# Shaping a minibinder against a beta flower domain protein

The target is a 4-fold beta flower domain-containing protein from Methanococcus maripaludis: MVIKLVDSEGNFYAYIDNESDNTIYLYSGEAVAYLEDNDIYGFNGKHLGWFENGVVWDHDGCKVGFSNEKTPSCKLEPVKGLKELKPLKAFKEFRPFKPLKSYSFSEISLSKFLIDGIK

The starting design is a 72-residue minibinder: SAEERRRYEAVMRDLAPAMRRLEARYGRRLTEAQQRRVNNVFKNGLERLSARGDHSPEDIRRVVREARRIVQ

A model of the two together, with the target as the first chain:
Amino acid sequence: MVIKLVDSEGNFYAYIDNESDNTIYLYSGEAVAYLEDNDIYGFNGKHLGWFENGVVWDHDGCKVGFSNEKTPSCKLEPVKGLKELKPLKAFKEFRPFKPLKSYSFSEISLSKFLIDGIK
Amino acid sequence: SAEERRRYEAVMRDLAPAMRRLEARYGRRLTEAQQRRVNNVFKNGLERLSARGDHSPEDIRRVVREARRIVQ
């Protein structure tokens, strides 16, 4: 099963592949993050945020991205590239204290959110 | 709540150096199962100590000792 992620502007940017160990792939095929329960981690071990109820939440409780089911108007979905091999998972950092959901849009884009997990 | 967040962050701050040292020494040699168990020890310790409202250096050492048993 695949959950497609769109940013606040309706652009398809990434997808979650449940059959690939809940890995988050860019449409290029690059593996950039993964889920453990509702926690989103980068392969560098950083905690990036949460995915709950079809919404990607940042550390301030702000909305960064959405499943395409939660987005009534989405732009054209790109063709998925060939999946790259997943990196080894680095040692995970502490999960931060989960904030109250503010329901505001984050100041960071979904792309910037995911980039912090690559470094 | 703000007080809960503050307590959680205080325990996290005290545990973080030990977790980083353990990662530096053993992290490349851990199996995925060991890594998960170590993460759980630190996670559970963090939650338990933050819920109590106070913690001592001995409490931190106890969590670290539990984690070290997994990697040794």
């Amino acid at each position: 099963m695949v959950i497609k992620l769109v940013d606040s502007e309706g652009n398809f940017y990434a997808y979650i592949d449940n059959e690939s160990d809940n890995t988050i792939y860019l449409y290029s095929g690059e593996a950039v993050a993964y889920l453990e329960d509702n926690d989103i981690y980068g392969f560098n071990g950083k905690h990036l945020g949460w995915f709950e109820n079809g919404v990607v939440w940042d550390h301030d409780g702000c909305k960064v991205g959405f499943s395409n089911e939660k987005t009534p108007s989405c732009k054209l979905e790109p063709v998925k590239g060939l999946k790259e091999l997943k990196p080894l998972k680095a040692f995970k950092e502490f999960r931060p204290f989960k904030p109250l959901k503010s329901y505001s849009f984050s100041e960071i884009s979904l792309s910037k959110f995911l980039i912090d997990g690559i470094k | 709540s703000a007080e809960e967040r503050r307590r959680y962050e205080a325990v996290m701050r005290d545990l973080a150096p030990a977790m980083r040292r353990l990662e530096a020494r053993y992290g490349r040699r851990l199996t995925e199962a060991q890594q998960r168990r170590v993460n759980n020890v630190f996670k559970n310790g963090l939650e338990r100590l933050s819920a109590r409202g106070d913690h001592s250096p001995e409490d931190i050492r106890r969590v670290v000792r539990e984690a070290r048993r997994i990697v040794q």

The target site comprises E36 and Y41 in strands, and D21, K89 through R95, and F97 in loops. Residues belong to the binder unless marked as the target's. All structures and outcomes here are computed predictions, not experimental measurements.

Each round alters the parent sequence, the best design so far. Initially that is the starting design, which has no reliable placement on the target.

## Round 1

True or false: Y8→L and A16→Y, in helix 1, would favor binding.

Result: False; predicted binding weakens. One position loses an aromatic ring and the other gains one, but neither design docks reliably, so contacts cannot explain the loss.

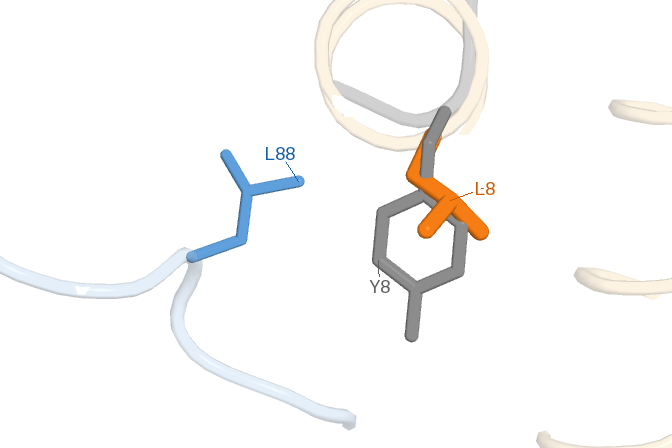
Y8→L near target L88, with the old binder overlaid on the new pose (old side chain gray, new orange, target blue). Throughout, dashed lines are the polar contacts of just the one model drawn; only those that persist from model to model count as bonds in the text.

## Round 2

True or false: R5→F, in helix 1, would cost the binder some binding.

Result: True, in the prediction. An aromatic ring replaces a positive charge, with no dependable pose to show why that hurts.

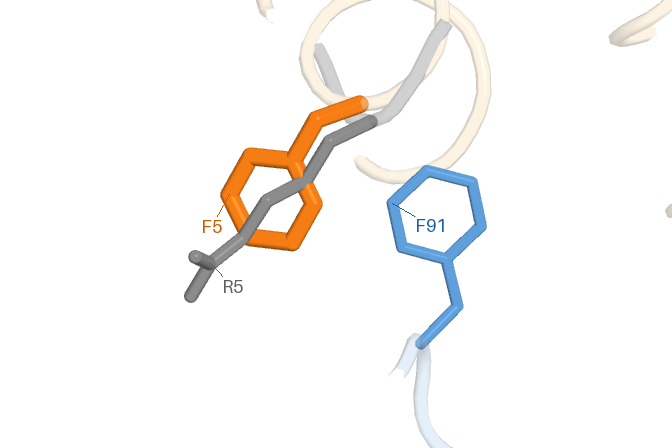
R5→F near target F91, with the old binder overlaid on the new pose.

## Round 3

What would R5→V do to target engagement?

Result: Weaker engagement is predicted. A small, branched hydrophobe also fares worse than arginine, and placement stays uncertain. The starting design remains the parent sequence.

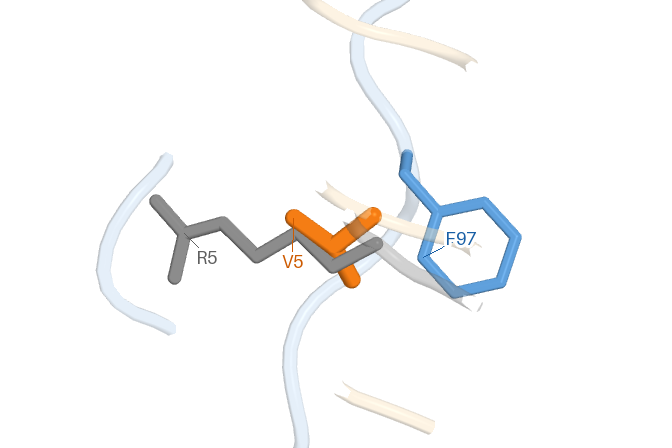
R5→V near target F97.

## Round 4

True or false: E4→A in helix 1, with N39→E and E47→D in helix 2, would favor binding.

Result: True; predicted binding improves greatly, and this becomes the parent sequence. A credible pose emerges, with A4 against target F97 and D47 making no lasting contact. E39 rests against target K92, hydrogen-bonds to its backbone and forms a salt bridge with it, which neutral asparagine could not. That pairing plausibly helps, though no change is tested alone.

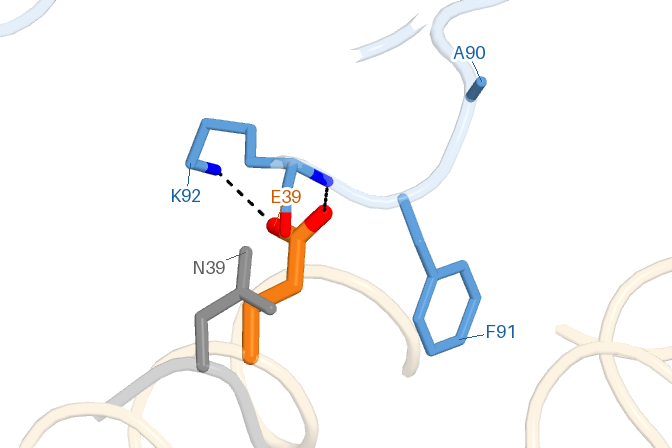
N39→E beside target A90, F91 and K92.

## Round 5

True or false: M19→D, in helix 1, would sacrifice some binding.

Result: True; the predicted loss is large. M19 nestles against target F91 and F94, whereas the variant has no reliable pose. A short, charged aspartate probably cannot cover those rings and is costly to bury.

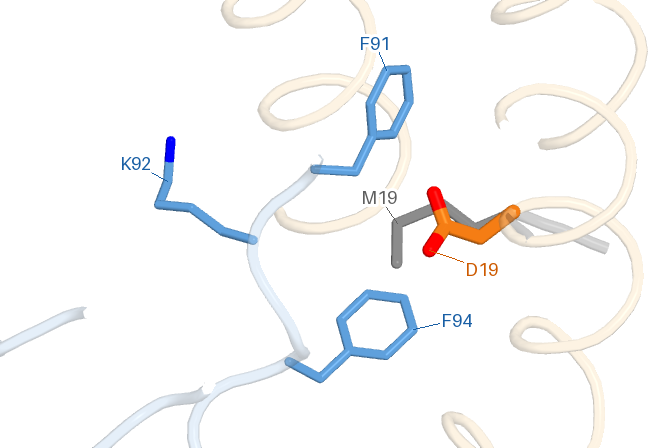
M19→D overlaid on the earlier pose, near target F91, K92 and F94.

## Round 6

How would Y8→W with E39→Y affect engagement?

Result: Much weaker engagement is expected, and placement becomes uncertain. In the parent sequence, Y8 hydrogen-bonds to the backbone of target R95 and lies against target P96 and F97. Tryptophan lacks its hydroxyl, and tyrosine at 39 cannot form the salt bridge to target K92. Either loss could matter.

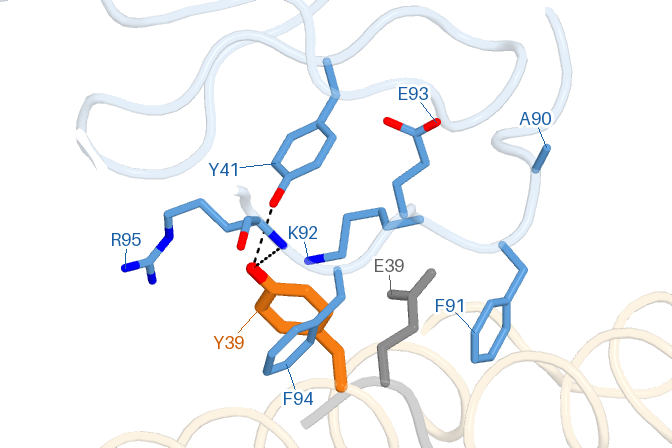
E39→Y with target Y41 and A90 through R95.

## Round 7

True or false: L15→Q in helix 1, with E39→Q and F42→I in helix 2, would improve on the parent sequence.

Result: False; modelled binding falls sharply, leaving no trustworthy pose. L15 and F42 both touch target F94, so a polar amide and a smaller side chain may loosen the hold on that ring. Q39 also gives up the charge facing target K92.

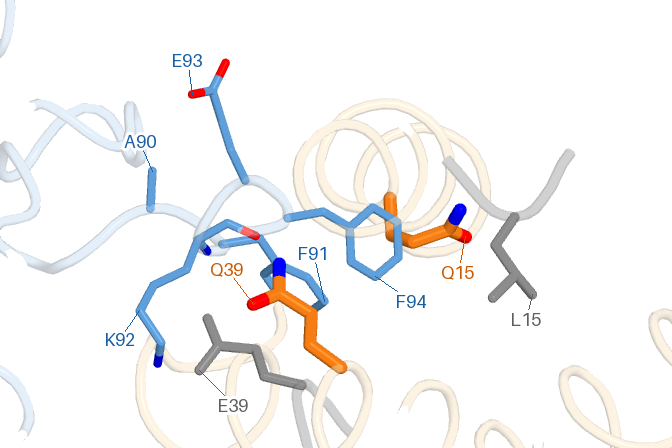
E39→Q and L15→Q overlaid on the earlier pose, near target A90 through F94.

## Round 8

True or false: R6→A and Y8→R in helix 1, with Q35→M in helix 2, would cost some binding.

Result: True; predicted binding is far weaker, and the binder sits differently. Position 8 trades its tyrosine contacts for target F91. Q35, which touches target F91 and hydrogen-bonds to the backbone of target K89 and A90, gives way to a methionine against target F97. Position 6 makes no steady contact either way. The lost backbone bonds may help align the binder.

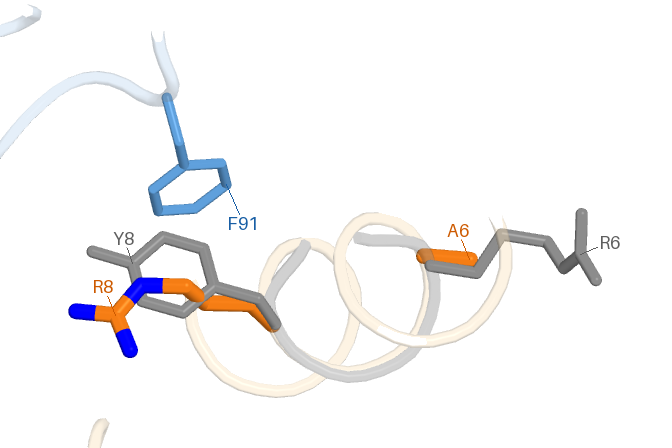
Y8→R and R6→A with target F91, the old binder overlaid on the new pose.

## Round 9

What would D47→P, in helix 2, mean for engagement?

Result: Little or no change is predicted, and the parent sequence keeps D47. Neither residue holds a contact with the target, which may explain the tolerance, although proline tends to disturb helices and the pose does change.

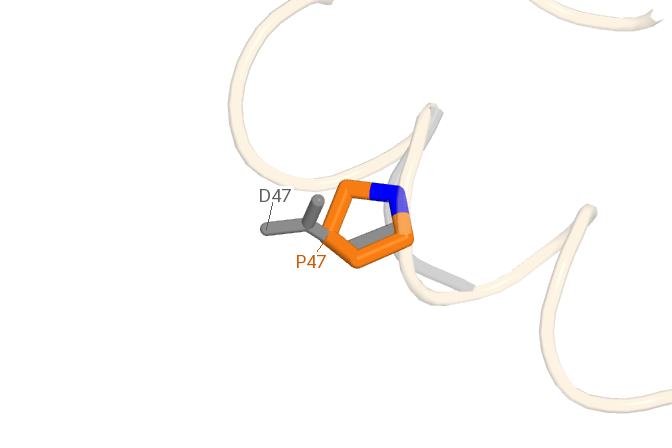
D47→P, with the old binder overlaid on the new pose and no target residue near enough to draw.

## Round 10

True or false: R20→Q in helix 1, with E39→D and F42→Y, would favor binding.

Result: False; computed binding is far worse, with no dependable placement. R20 only grazes target F91, K92 and E93. Aspartate keeps the charge at 39 but may be too short for target K92, while tyrosine adds a polar hydroxyl to a ring that meets target F94. Their effects cannot be separated.

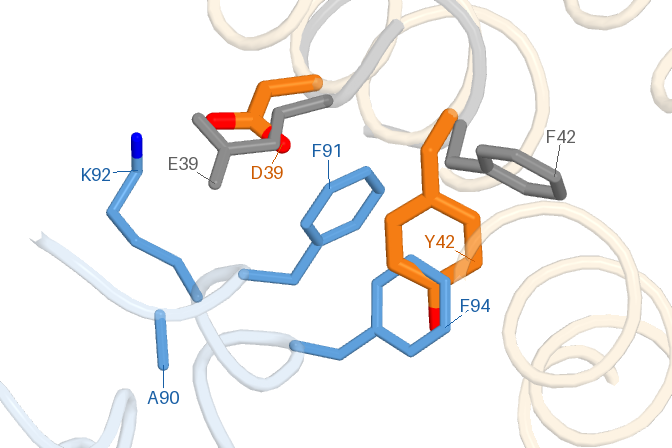
E39→D and F42→Y overlaid on the earlier pose, near target A90, F91, K92 and F94.

## Round 11

True or false: R5→E, L15→G and E23→F, all in helix 1, would reduce binding.

Result: True; a large loss is predicted, and no convincing pose remains. In the parent sequence, R5 leans on target F97, L15 on target F94, and E23 on target F91, whose backbone it also hydrogen-bonds. Reversing a charge, introducing helix-weakening glycine and removing that bond could each contribute.

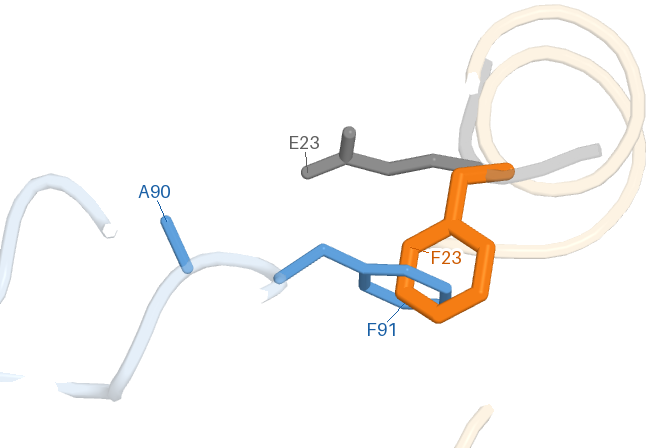
E23→F overlaid on the earlier pose, near target A90 and F91.

## Round 12

How would engagement respond to R5→W, M19→V and E39→W?

Result: It is predicted to be far weaker, with placement unresolved. Valine may fall short of target F91 and F94, tryptophan offers target K92 no countercharge, and position 5 becomes bulkier where it meets target F97.

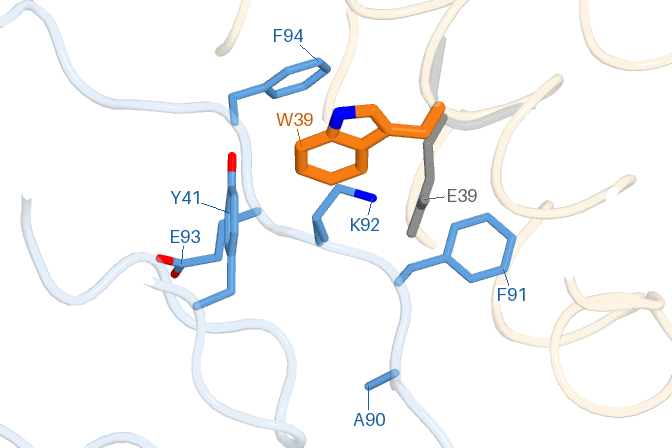
E39→W overlaid on the earlier pose, near target Y41 and A90 through F94.

## Round 13

True or false: L15→I in helix 1 and K43→R in helix 2 would favor binding.

Result: True; predicted binding improves, and both changes enter the parent sequence. I15 keeps leucine's contact with target F94. K43 merely sits near the like charge of target R95, whereas R43 forms a salt bridge with target E36, despite lying near the positive target K92 and R95. Arginine's longer reach may be responsible.

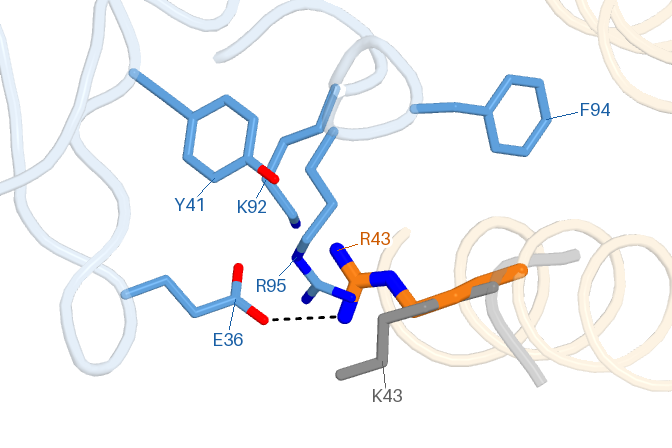
K43→R among target E36, Y41, K92, F94 and R95.

## Round 14

True or false: M12→A, in helix 1, would cost the binder some binding.

Result: False; it gains predicted binding, and A12 is carried forward. Alanine still touches target F94, although A16 no longer does. A small, helix-friendly residue may give the ring more room, but the contacts alone do not explain the gain.

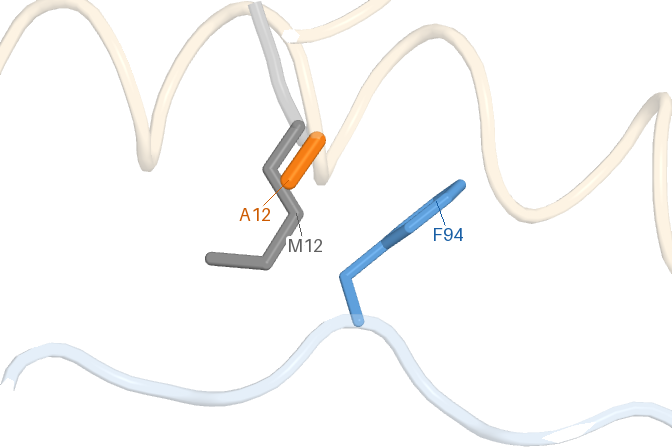
M12→A beside target F94.

## Round 15

What consequence would M19→I have for engagement?

Result: Much weaker engagement is predicted. Isoleucine still meets target F91 and F94, but R43 loses its salt bridge to target E36 and the hydrogen bond it makes to target Y41 in the parent sequence. Replacing flexible methionine with a branched side chain may shift the fit enough to break contacts elsewhere.

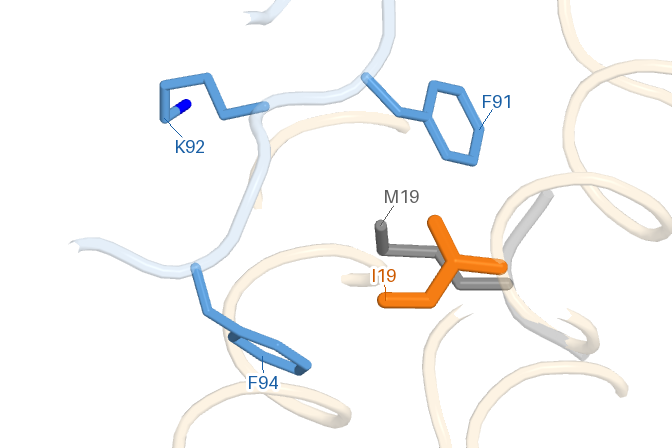
M19→I beside target F91, K92 and F94.

## Round 16

True or false: M19→R, E39→S and R43→D would strengthen binding.

Result: False; modelled binding drops steeply. R19 keeps target F94 and bonds to the backbone of target K92, but leaves target F91, as does L22. R20 and E23 lose their backbone bonds there too. S39 touches target K92 without glutamate's salt bridge or hydrogen bond. D43 exchanges target E36, Y41 and F94 for a salt bridge with target R95. New packing by A4, Y8 and E32, on target F97, P96 and K89 respectively, apparently cannot compensate.

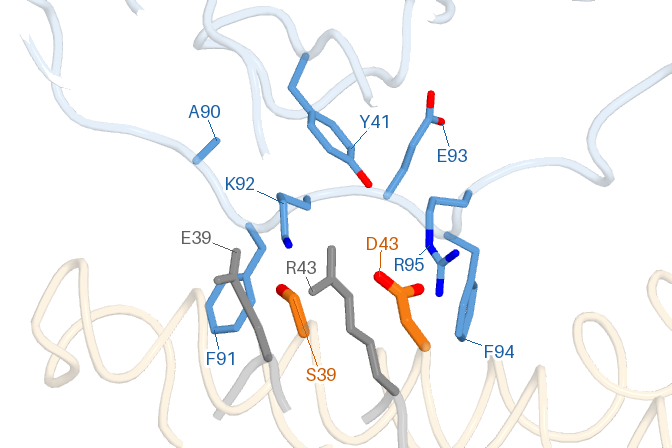
R43→D and E39→S with target Y41 and A90 through R95.

## Round 17

True or false: I15→L would give up some binding.

Result: False; predicted binding is about the same, and I15 stays. Both isomers touch target F94. A16 regains that ring, L22 loses target F91, and E32 moves away from the like-charged target D21. This neutral reversal suggests that K43→R supplies the gain in round 13.

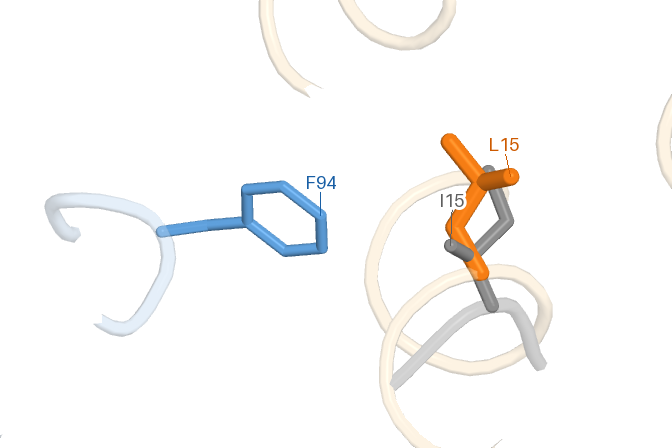
I15→L beside target F94.

## Which design comes out best?

The round 14 design, carrying E4→A, M12→A, L15→I, N39→E, K43→R and E47→D, has a confidently modelled interface and far better predicted binding than the start: SAEARRRYEAVARDIAPAMRRLEARYGRRLTEAQQRRVENVFRNGLDRLSARGDHSPEDIRRVVREARRIVQ

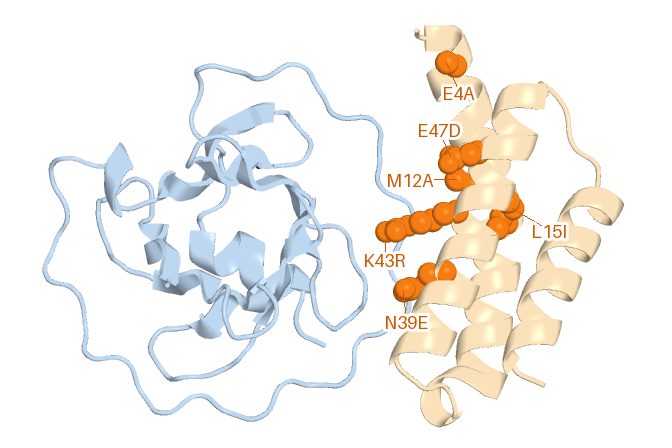
The final complex, with the target pale blue, the binder pale orange and side chains that differ from the start as orange spheres.

## What does this target want from a binder?

The predictions favor hydrophobic cover for the target's loop phenylalanines. L22, L30 and V38 meet target F91, while A12, I15, F42 and L46 meet target F94, and flexible M19 spans both. Alanine outperforms methionine at 12, and either leucine or isoleucine serves at 15.

Around this core, the favored design hydrogen-bonds to the target backbone through Y8, R20, E23, Q35 and E39, and lays R5 and Y8 against target F97. Glutamate at 39 pairs with target K92, and arginine at 43 reaches target E36 and Y41.

The predictions argue against charged or branched replacements for M19. Variants replacing Y8, E39 or F42 also fare worse, though always alongside other changes, so the individual importance of those residues is less certain.